# Redesigning a nanobody against a bacterial AbiTii domain-containing protein

The nanobody covers a mixed surface of helices, strands and loops on its target, a bacterial AbiTii domain-containing protein. Exposed hydrophobic side chains lie there among glutamates and stretches of accessible backbone.

Target sequence: MFQDLKAKLLAGQIAFNQALPQALPHLRGKIADEKLLWLASELQGYSNAIEFYQTSDHNLPNYRIVPGTLRLMTADGQLLELRHPYAKRDHIFLSSPIAWIEEIANHNQQEANSLVEVPELTAFMTKNGGGVVCETTQAEVRRIIATFRNQFIDLLDQVEAKSGS

Starting nanobody: QWQLVESGGGLVQAGGSLRLSCTASGFTFEYYRMGWYRQTAGNEREWVAFIYSEGITNYADSVKGRFTISRDNAKNTVYLQMNSLKPEDTAVYYCATRLRILLRSDAGRLYWGQGTPVTVSS

Computed backbone of the complex, before any changes:
Amino acid sequence: MFQDLKAKLLAGQIAFNQALPQALPHLRGKIADEKLLWLASELQGYSNAIEFYQTSDHNLPNYRIVPGTLRLMTADGQLLELRHPYAKRDHIFLSSPIAWIEEIANHNQQEANSLVEVPELTAFMTKNGGGVVCETTQAEVRRIIATFRNQFIDLLDQVEAKSGS
Amino acid sequence: QWQLVESGGGLVQAGGSLRLSCTASGFTFEYYRMGWYRQTAGNEREWVAFIYSEGITNYADSVKGRFTISRDNAKNTVYLQMNSLKPEDTAVYYCATRLRILLRSDAGRLYWGQGTPVTVSS
């Protein structure tokens, strides 16, 4: 059922914004609602990500937490020091859709570091059209992609094992 | 090629309402932060509102509570509902987005539409 899709995922030959919509119709009714919500959040982004900063009792996937530094990016692209209590955190939740994370991983060929927007903190911290970004490494961004790919393939394998037995 | 096309501007009396639209093409709309800016004669463009793909929004203090930004990813369209309009809201309104991934080399680059004029008479 998922053999061609899994082969493309392992080879890095299909983007998640294509892979997830292909798989989801075949997963409905076959996996727990929590796993459907997880995949939907990965496809659409995590609208509840502010909870990472407001409580120690969040239900957000750990693989999206990266070591990083929060910066204020101005509308003209300058990076400034962020002077907020949340800016003292050195581990940041990356809430963006998985396909956007994938695109970041693919485009930073010459730089070891990546800038990833943190929309939930931008909404609390700036009123001038700038944004809060996380400066992290390309290695961390690629780790998110690899971890999600492996967990997604494991889910597909579990569904096939139940169906094919 | 990418394109942003604004519409819905016009003349309205103070206290009235307008809804602006911006239709995007040539890029994967749902990944990008969409925003509205405005410009009065002789001044720099002023940020008004933005909306992220996750639905998270933010507003300039001058419009908070009166303006609402929304998006329809299926139609590649972002909207600005402007209520309780004041003469000081008179401006050319621009749709804007970042069309590239946020690399340090690409940070802060915005891509603009042509603008739609709004006049609020007293």

All structures and binding effects here are computed, and would need experiments to confirm them. Numbering is sequential along each chain, and residues are the binder's unless assigned to the target.

## Round 1: p.Tyr32Arg + p.Leu99Pro

The p.Tyr32Arg + p.Leu99Pro variant shows improved predicted binding. In CDR1, Arg32 gives up the tyrosine's faint contacts. In CDR3, Pro99 grazes target Trp100, Ile104 and Glu117, where leucine had no lasting contact. Neighbouring Arg100 gains a backbone hydrogen bond with target Glu117, so proline may help shape the loop, though neither change is tested alone. Both are carried forward.

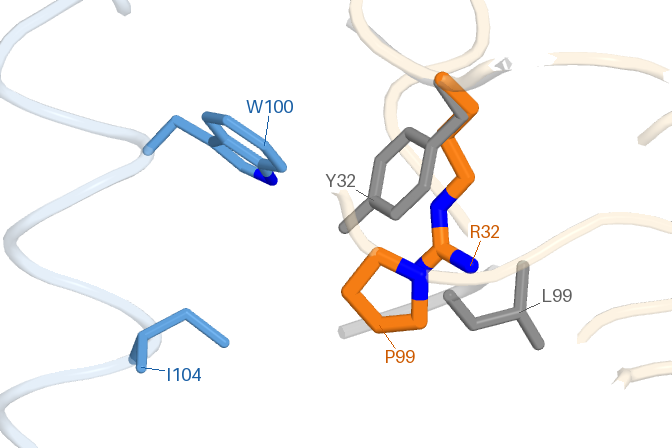
Changes p.Leu99Pro + p.Tyr32Arg, with the old binder overlaid on the new pose: old side chains gray, new ones orange, and target Trp100 and Ile104 blue. These views use one predicted model apiece and draw its polar contacts as dashes; the discussion ignores those that don't recur across predictions.

## Round 2: p.Ile56Met + p.Leu102Ile

Placed in the best design so far, p.Ile56Met + p.Leu102Ile seems unfavorable to predicted binding. CDR2 residue 56 still lies against target Pro119 and Ala123, and CDR3 residue 102 keeps its packing and backbone hydrogen bond with target Leu115. The contacts do not explain the loss, and the pair is dropped.

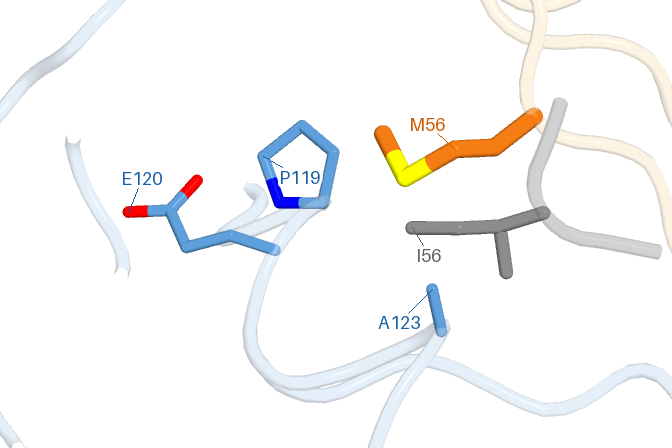
Change p.Ile56Met beside target Pro119, Glu120 and Ala123.

## Round 3: p.Tyr31Ser + p.Leu103Ala

In the modelled complex, p.Tyr31Ser + p.Leu103Ala binds less favorably than the best design so far. Tyr31 in CDR1 meets target Pro97 and hydrogen-bonds to the backbone of target Gln44, whereas serine only brushes target Trp100. Ala103 in CDR3 still touches target Gln109, but Arg33 and Tyr52 lose hydrogen bonds. The smaller side chains probably cover less surface, and neither is kept.

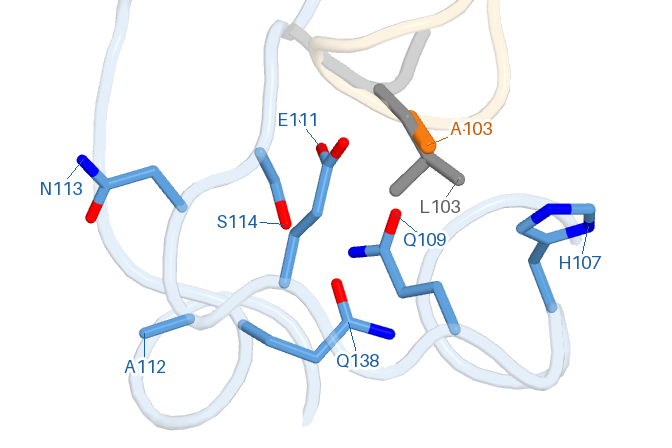
Change p.Leu103Ala near target His107, Gln109 and Glu111.

## Round 4: p.Asp106Ser + p.Leu110Ile

The binder bearing p.Asp106Ser + p.Leu110Ile is predicted to outperform the best design so far. Both CDR3 sites remain peripheral: 106 makes no steady contact, and 110 skims target Ala75. Elsewhere, Arg100 gains a salt bridge to target Glu103 and Ile101 reaches target His107, although Arg33 and Tyr52 lose hydrogen bonds. The benefit looks indirect, and both changes stay.

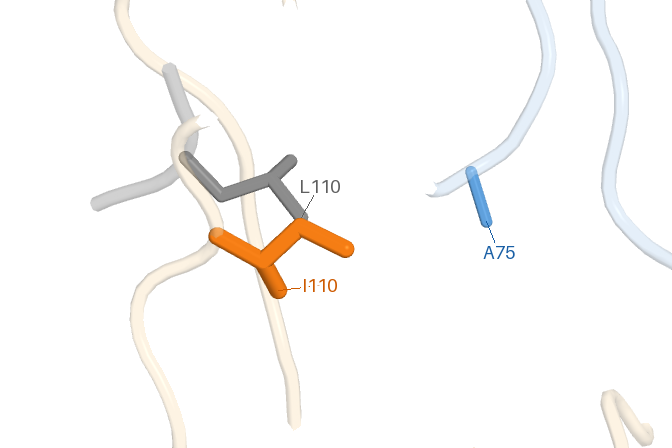
Change p.Leu110Ile beside target Ala75.

## Round 5: p.Glu30Arg + p.Tyr52Leu

With p.Glu30Arg + p.Tyr52Leu, the computed interaction gains strength over the best design so far. CDR1 residue 30 loses its light touch on target Asn17. In CDR2, Leu52 keeps tyrosine's contacts with target Glu117 and Pro119 and adds target Thr122, while Arg33 gains a salt bridge to that glutamate. Leucine may fit more snugly, or added positive charge may suit the acidic surface. Both are carried forward.

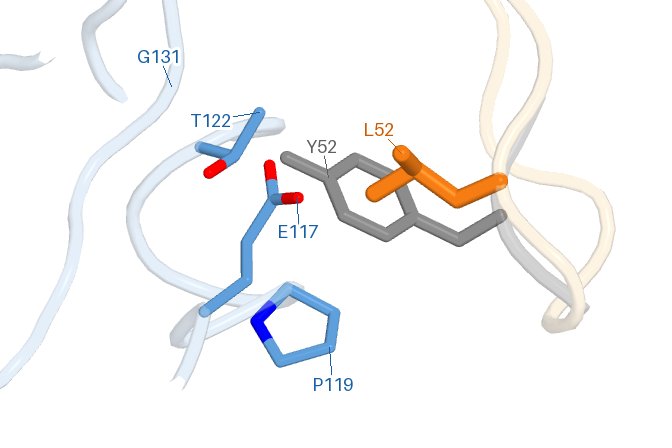
Change p.Tyr52Leu among target Glu117, Pro119 and Thr122.

## Round 6: p.Arg100His + p.Ile101Ser

Swapping in p.Arg100His + p.Ile101Ser is expected to leave a much weaker binder. Histidine loses arginine's salt bridge to target Glu103 and only grazes target Trp100, which residue 101 no longer reaches. Giving up both charge pairing and hydrophobic cover on this helix is the likely cost. Neither is kept.

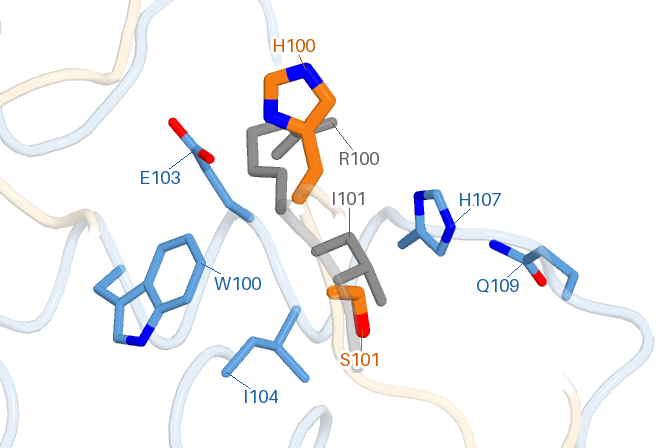
Changes p.Arg100His + p.Ile101Ser against target Trp100, Glu103, Ile104 and His107.

## Round 7: p.Leu103Ile + p.Ile110Leu

The p.Leu103Ile + p.Ile110Leu variant shows reduced predicted binding. Leu103 spans target Gln109 and Glu111, but isoleucine, which branches nearer the backbone, meets only the glutamate. Residue 110, returned to leucine, still skims target Ala75. Either change could be responsible, and both are dropped.

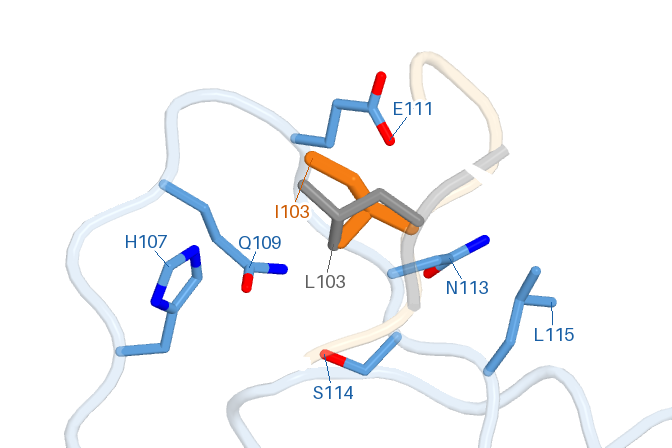
Change p.Leu103Ile near target Gln109 and Glu111.

## Round 8: p.Tyr31Met + p.Ser105His

In the best design so far, p.Tyr31Met + p.Ser105His appears strongly unfavorable to modelled binding. Tyr31 covers target Pro97, Ala99, Trp100 and Glu103, while methionine reaches only the middle two. In CDR3, His105 loses serine's hydrogen bonds to target Glu111, and Arg104 loses its backbone bond there too. Two separate patches seem to suffer, and the pair is discarded.

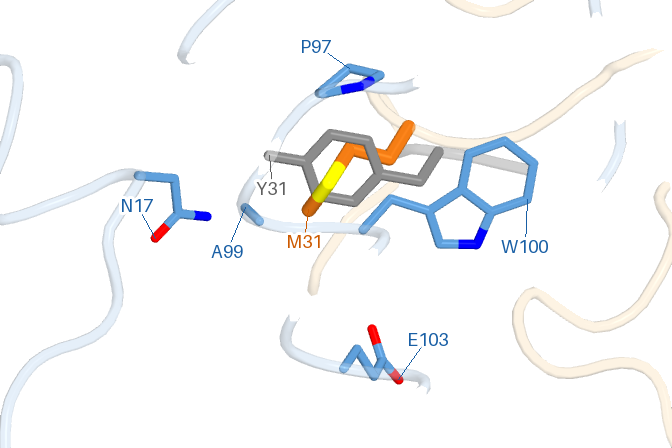
Change p.Tyr31Met beside target Pro97, Ala99, Trp100 and Glu103.

## Round 9: p.Arg33Asn + p.Ala107Gln

The p.Arg33Asn + p.Ala107Gln variant is computed to bind far less favorably than the best design so far. No reliable pose emerges, so its contacts are unknown. Arg33 in CDR1 pairs with target Glu117 and hydrogen-bonds to the backbone of target Gly129 and Gly130, whereas Ala107 in CDR3 makes only glancing contacts. Short, neutral asparagine probably cannot replace that network, though glutamine may also contribute. Neither stays.

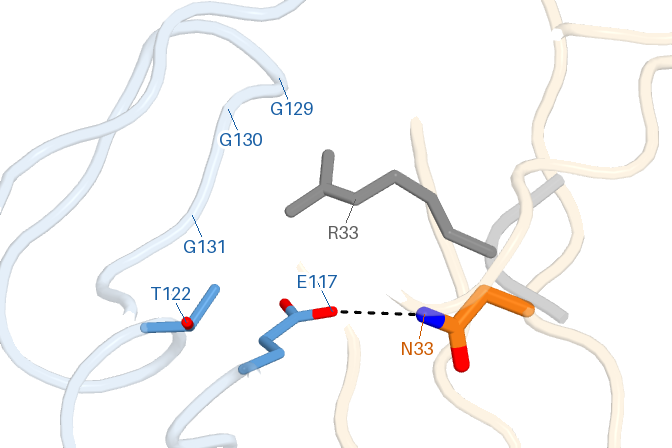
Change p.Arg33Asn with target Glu117, Gly129 and Gly130.

## Round 10: p.Leu102Ile + p.Leu103Asn

The binder bearing p.Leu102Ile + p.Leu103Asn falls far below the best design so far in the predictions. Residue 102 keeps its backbone bond, but its side chain shifts from target Met73 and Leu115 to target Ile104 and His107. Asn103 adds a hydrogen bond to target Gln109, while Tyr31 and Leu52 lose packing. The rearrangement apparently outweighs the new bond, and both changes are dropped.

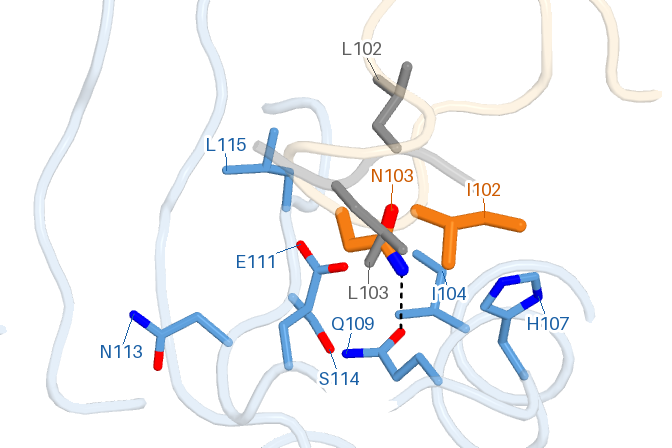
Changes p.Leu102Ile + p.Leu103Asn among target Ile104, His107, Gln109 and Leu115.

## Round 11: p.Tyr31Phe + p.Leu103Trp

With p.Tyr31Phe + p.Leu103Trp, the modelled interaction loses considerable strength against the best design so far. Phe31 retains tyrosine's packing partners, and Trp103 adds target His107, Asn113, Ser114 and Gln138 to leucine's. These contacts leave the loss unexplained, though tryptophan's bulk or the missing hydroxyl may matter. Neither is kept.

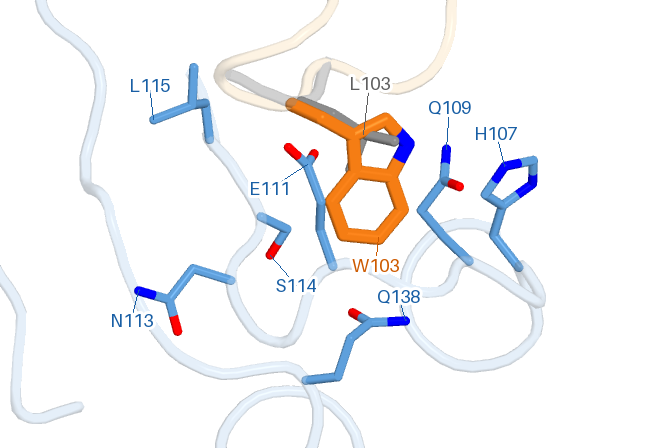
Change p.Leu103Trp among target His107, Gln109, Glu111 and Gln138.

## Round 12: p.Arg104Leu + p.Ser105Asp

Introducing p.Arg104Leu + p.Ser105Asp is predicted to make the binder much weaker. Leu104 removes a like-charge approach to target Arg71 but forfeits the salt bridge to target Glu135. Asp105 loses serine's hydrogen bonds to target Glu111, as histidine does, suggesting that a small hydroxyl fits here. The pair is set aside.

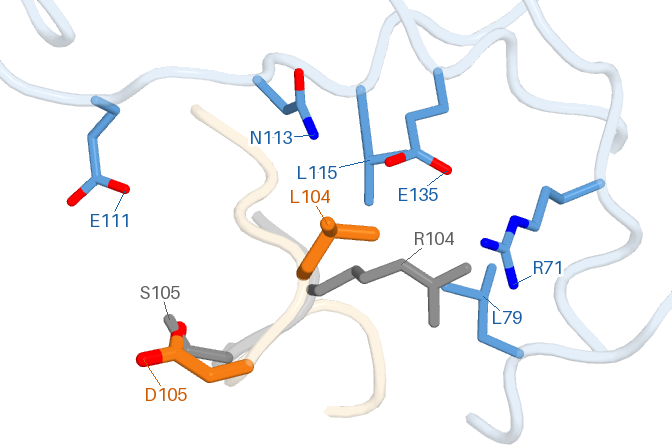
Changes p.Arg104Leu + p.Ser105Asp near target Arg71, Glu111 and Glu135.

## Round 13: p.Glu54Asp + p.Leu103Ile

The p.Glu54Asp + p.Leu103Ile variant shows sharply reduced computed binding. Glu54 in CDR2 rests on target Pro119, which the shorter aspartate scarcely reaches, and Ile103 again loses target Gln109. Thinner packing at both sites is a plausible cause. Both changes are dropped.

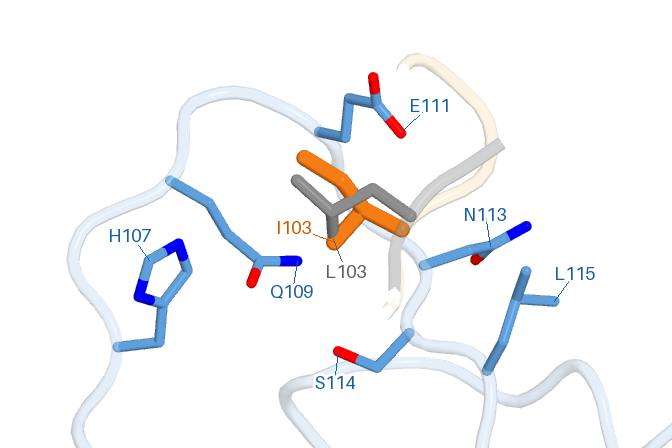
Change p.Leu103Ile with target His107, Gln109 and Glu111.

## Round 14: p.Glu54Lys + p.Ile101Gln

Added to the best design so far, p.Glu54Lys + p.Ile101Gln looks highly unfavorable to predicted binding. Lys54 stays on target Pro119 and adds hydrogen bonds to target Ser95. Gln101 bonds to target Gln109 but leaves target Trp100. The polar gains seemingly cannot repay the lost hydrophobic contact, and neither change stays.

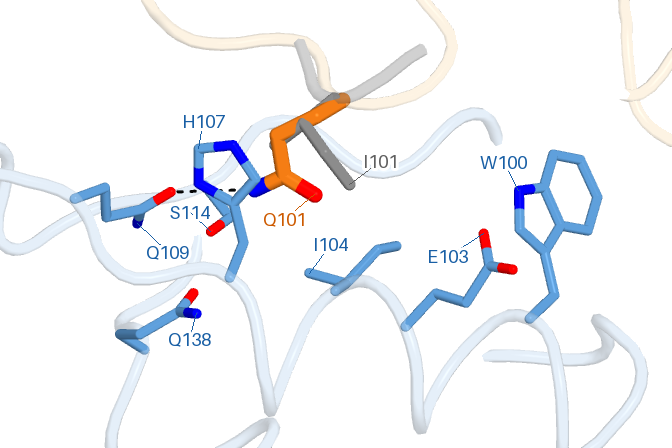
Change p.Ile101Gln near target Trp100, Ile104, His107 and Gln109.

## Round 15: p.Glu54Val + p.Ile101Leu

In the modelled complex, p.Glu54Val + p.Ile101Leu binds far less favorably than the best design so far. Val54 touches target Pro97 as well as Pro119, while Leu101 trades target Trp100 for target Gln109. Every replacement at 101 loses that tryptophan, suggesting that shape matters alongside hydrophobicity. The pair is discarded.

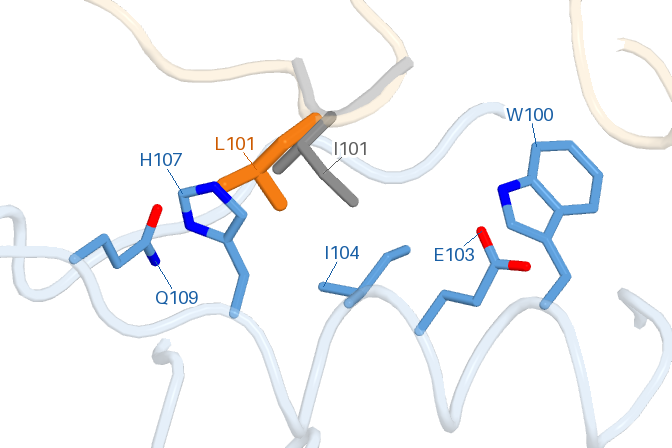
Change p.Ile101Leu beside target Trp100, Ile104, His107 and Gln109.

## Round 16: p.Tyr31Gln + p.Ala107Gln

The binder bearing p.Tyr31Gln + p.Ala107Gln is expected to greatly underperform the best design so far. Gln31 exchanges tyrosine's broad packing for faint contacts with target Asn17 and Glu103. Gln107 settles on target Leu79 in place of alanine's glancing contacts, apparently without making up for the missing ring. Neither is kept.

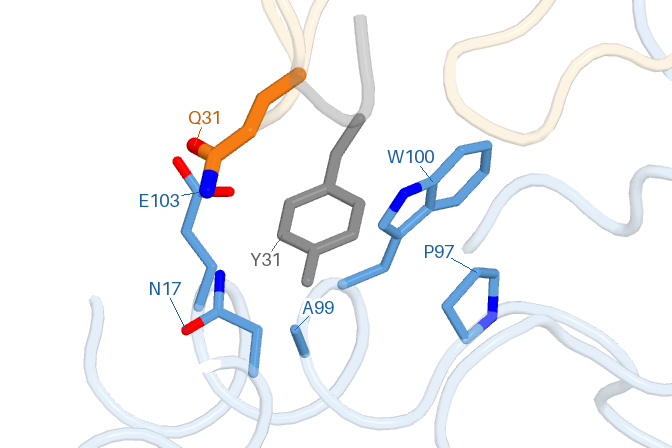
Change p.Tyr31Gln near target Asn17, Pro97, Trp100 and Glu103.

## The resulting design

The best design overall comes from round 5 and carries p.Glu30Arg + p.Tyr32Arg + p.Tyr52Leu + p.Leu99Pro + p.Asp106Ser + p.Leu110Ile. Its predicted binding is far better than the starting nanobody's, and its interface is confidently modelled.

Final sequence: QWQLVESGGGLVQAGGSLRLSCTASGFTFRYRRMGWYRQTAGNEREWVAFILSEGITNYADSVKGRFTISRDNAKNTVYLQMNSLKPEDTAVYYCATRPRILLRSSAGRIYWGQGTPVTVSS

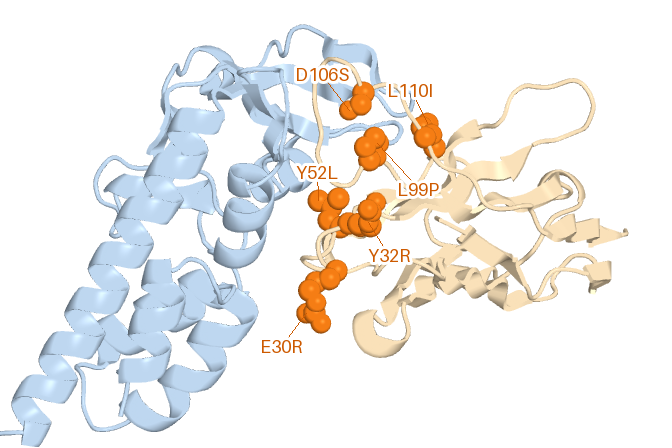
The whole final complex, with the target pale blue, the binder pale orange and side chains that differ from the start as orange spheres.

## What this target wants from a binder

The predictions favor arginines at binder positions 33, 100 and 104, paired respectively with target Glu117, Glu103 and Glu135. They also favor closely fitted packing: Tyr31 and Ile101 around target Trp100, Leu102 on target Met73 and Leu115, Leu103 across target Gln109 and Glu111, and Leu52, Glu54 and Ile56 around target Pro119. Small, polar Ser105 supplies hydrogen bonds to target Glu111.

Because changes come in pairs, these individual preferences remain inferences. Predicted gains come from pairs that mostly alter the interface's edges. The models argue against removing the salt bridges, losing the ring at 31, or reshaping binder residues 101 to 103, even with a leucine–isoleucine exchange or a side chain that adds contacts.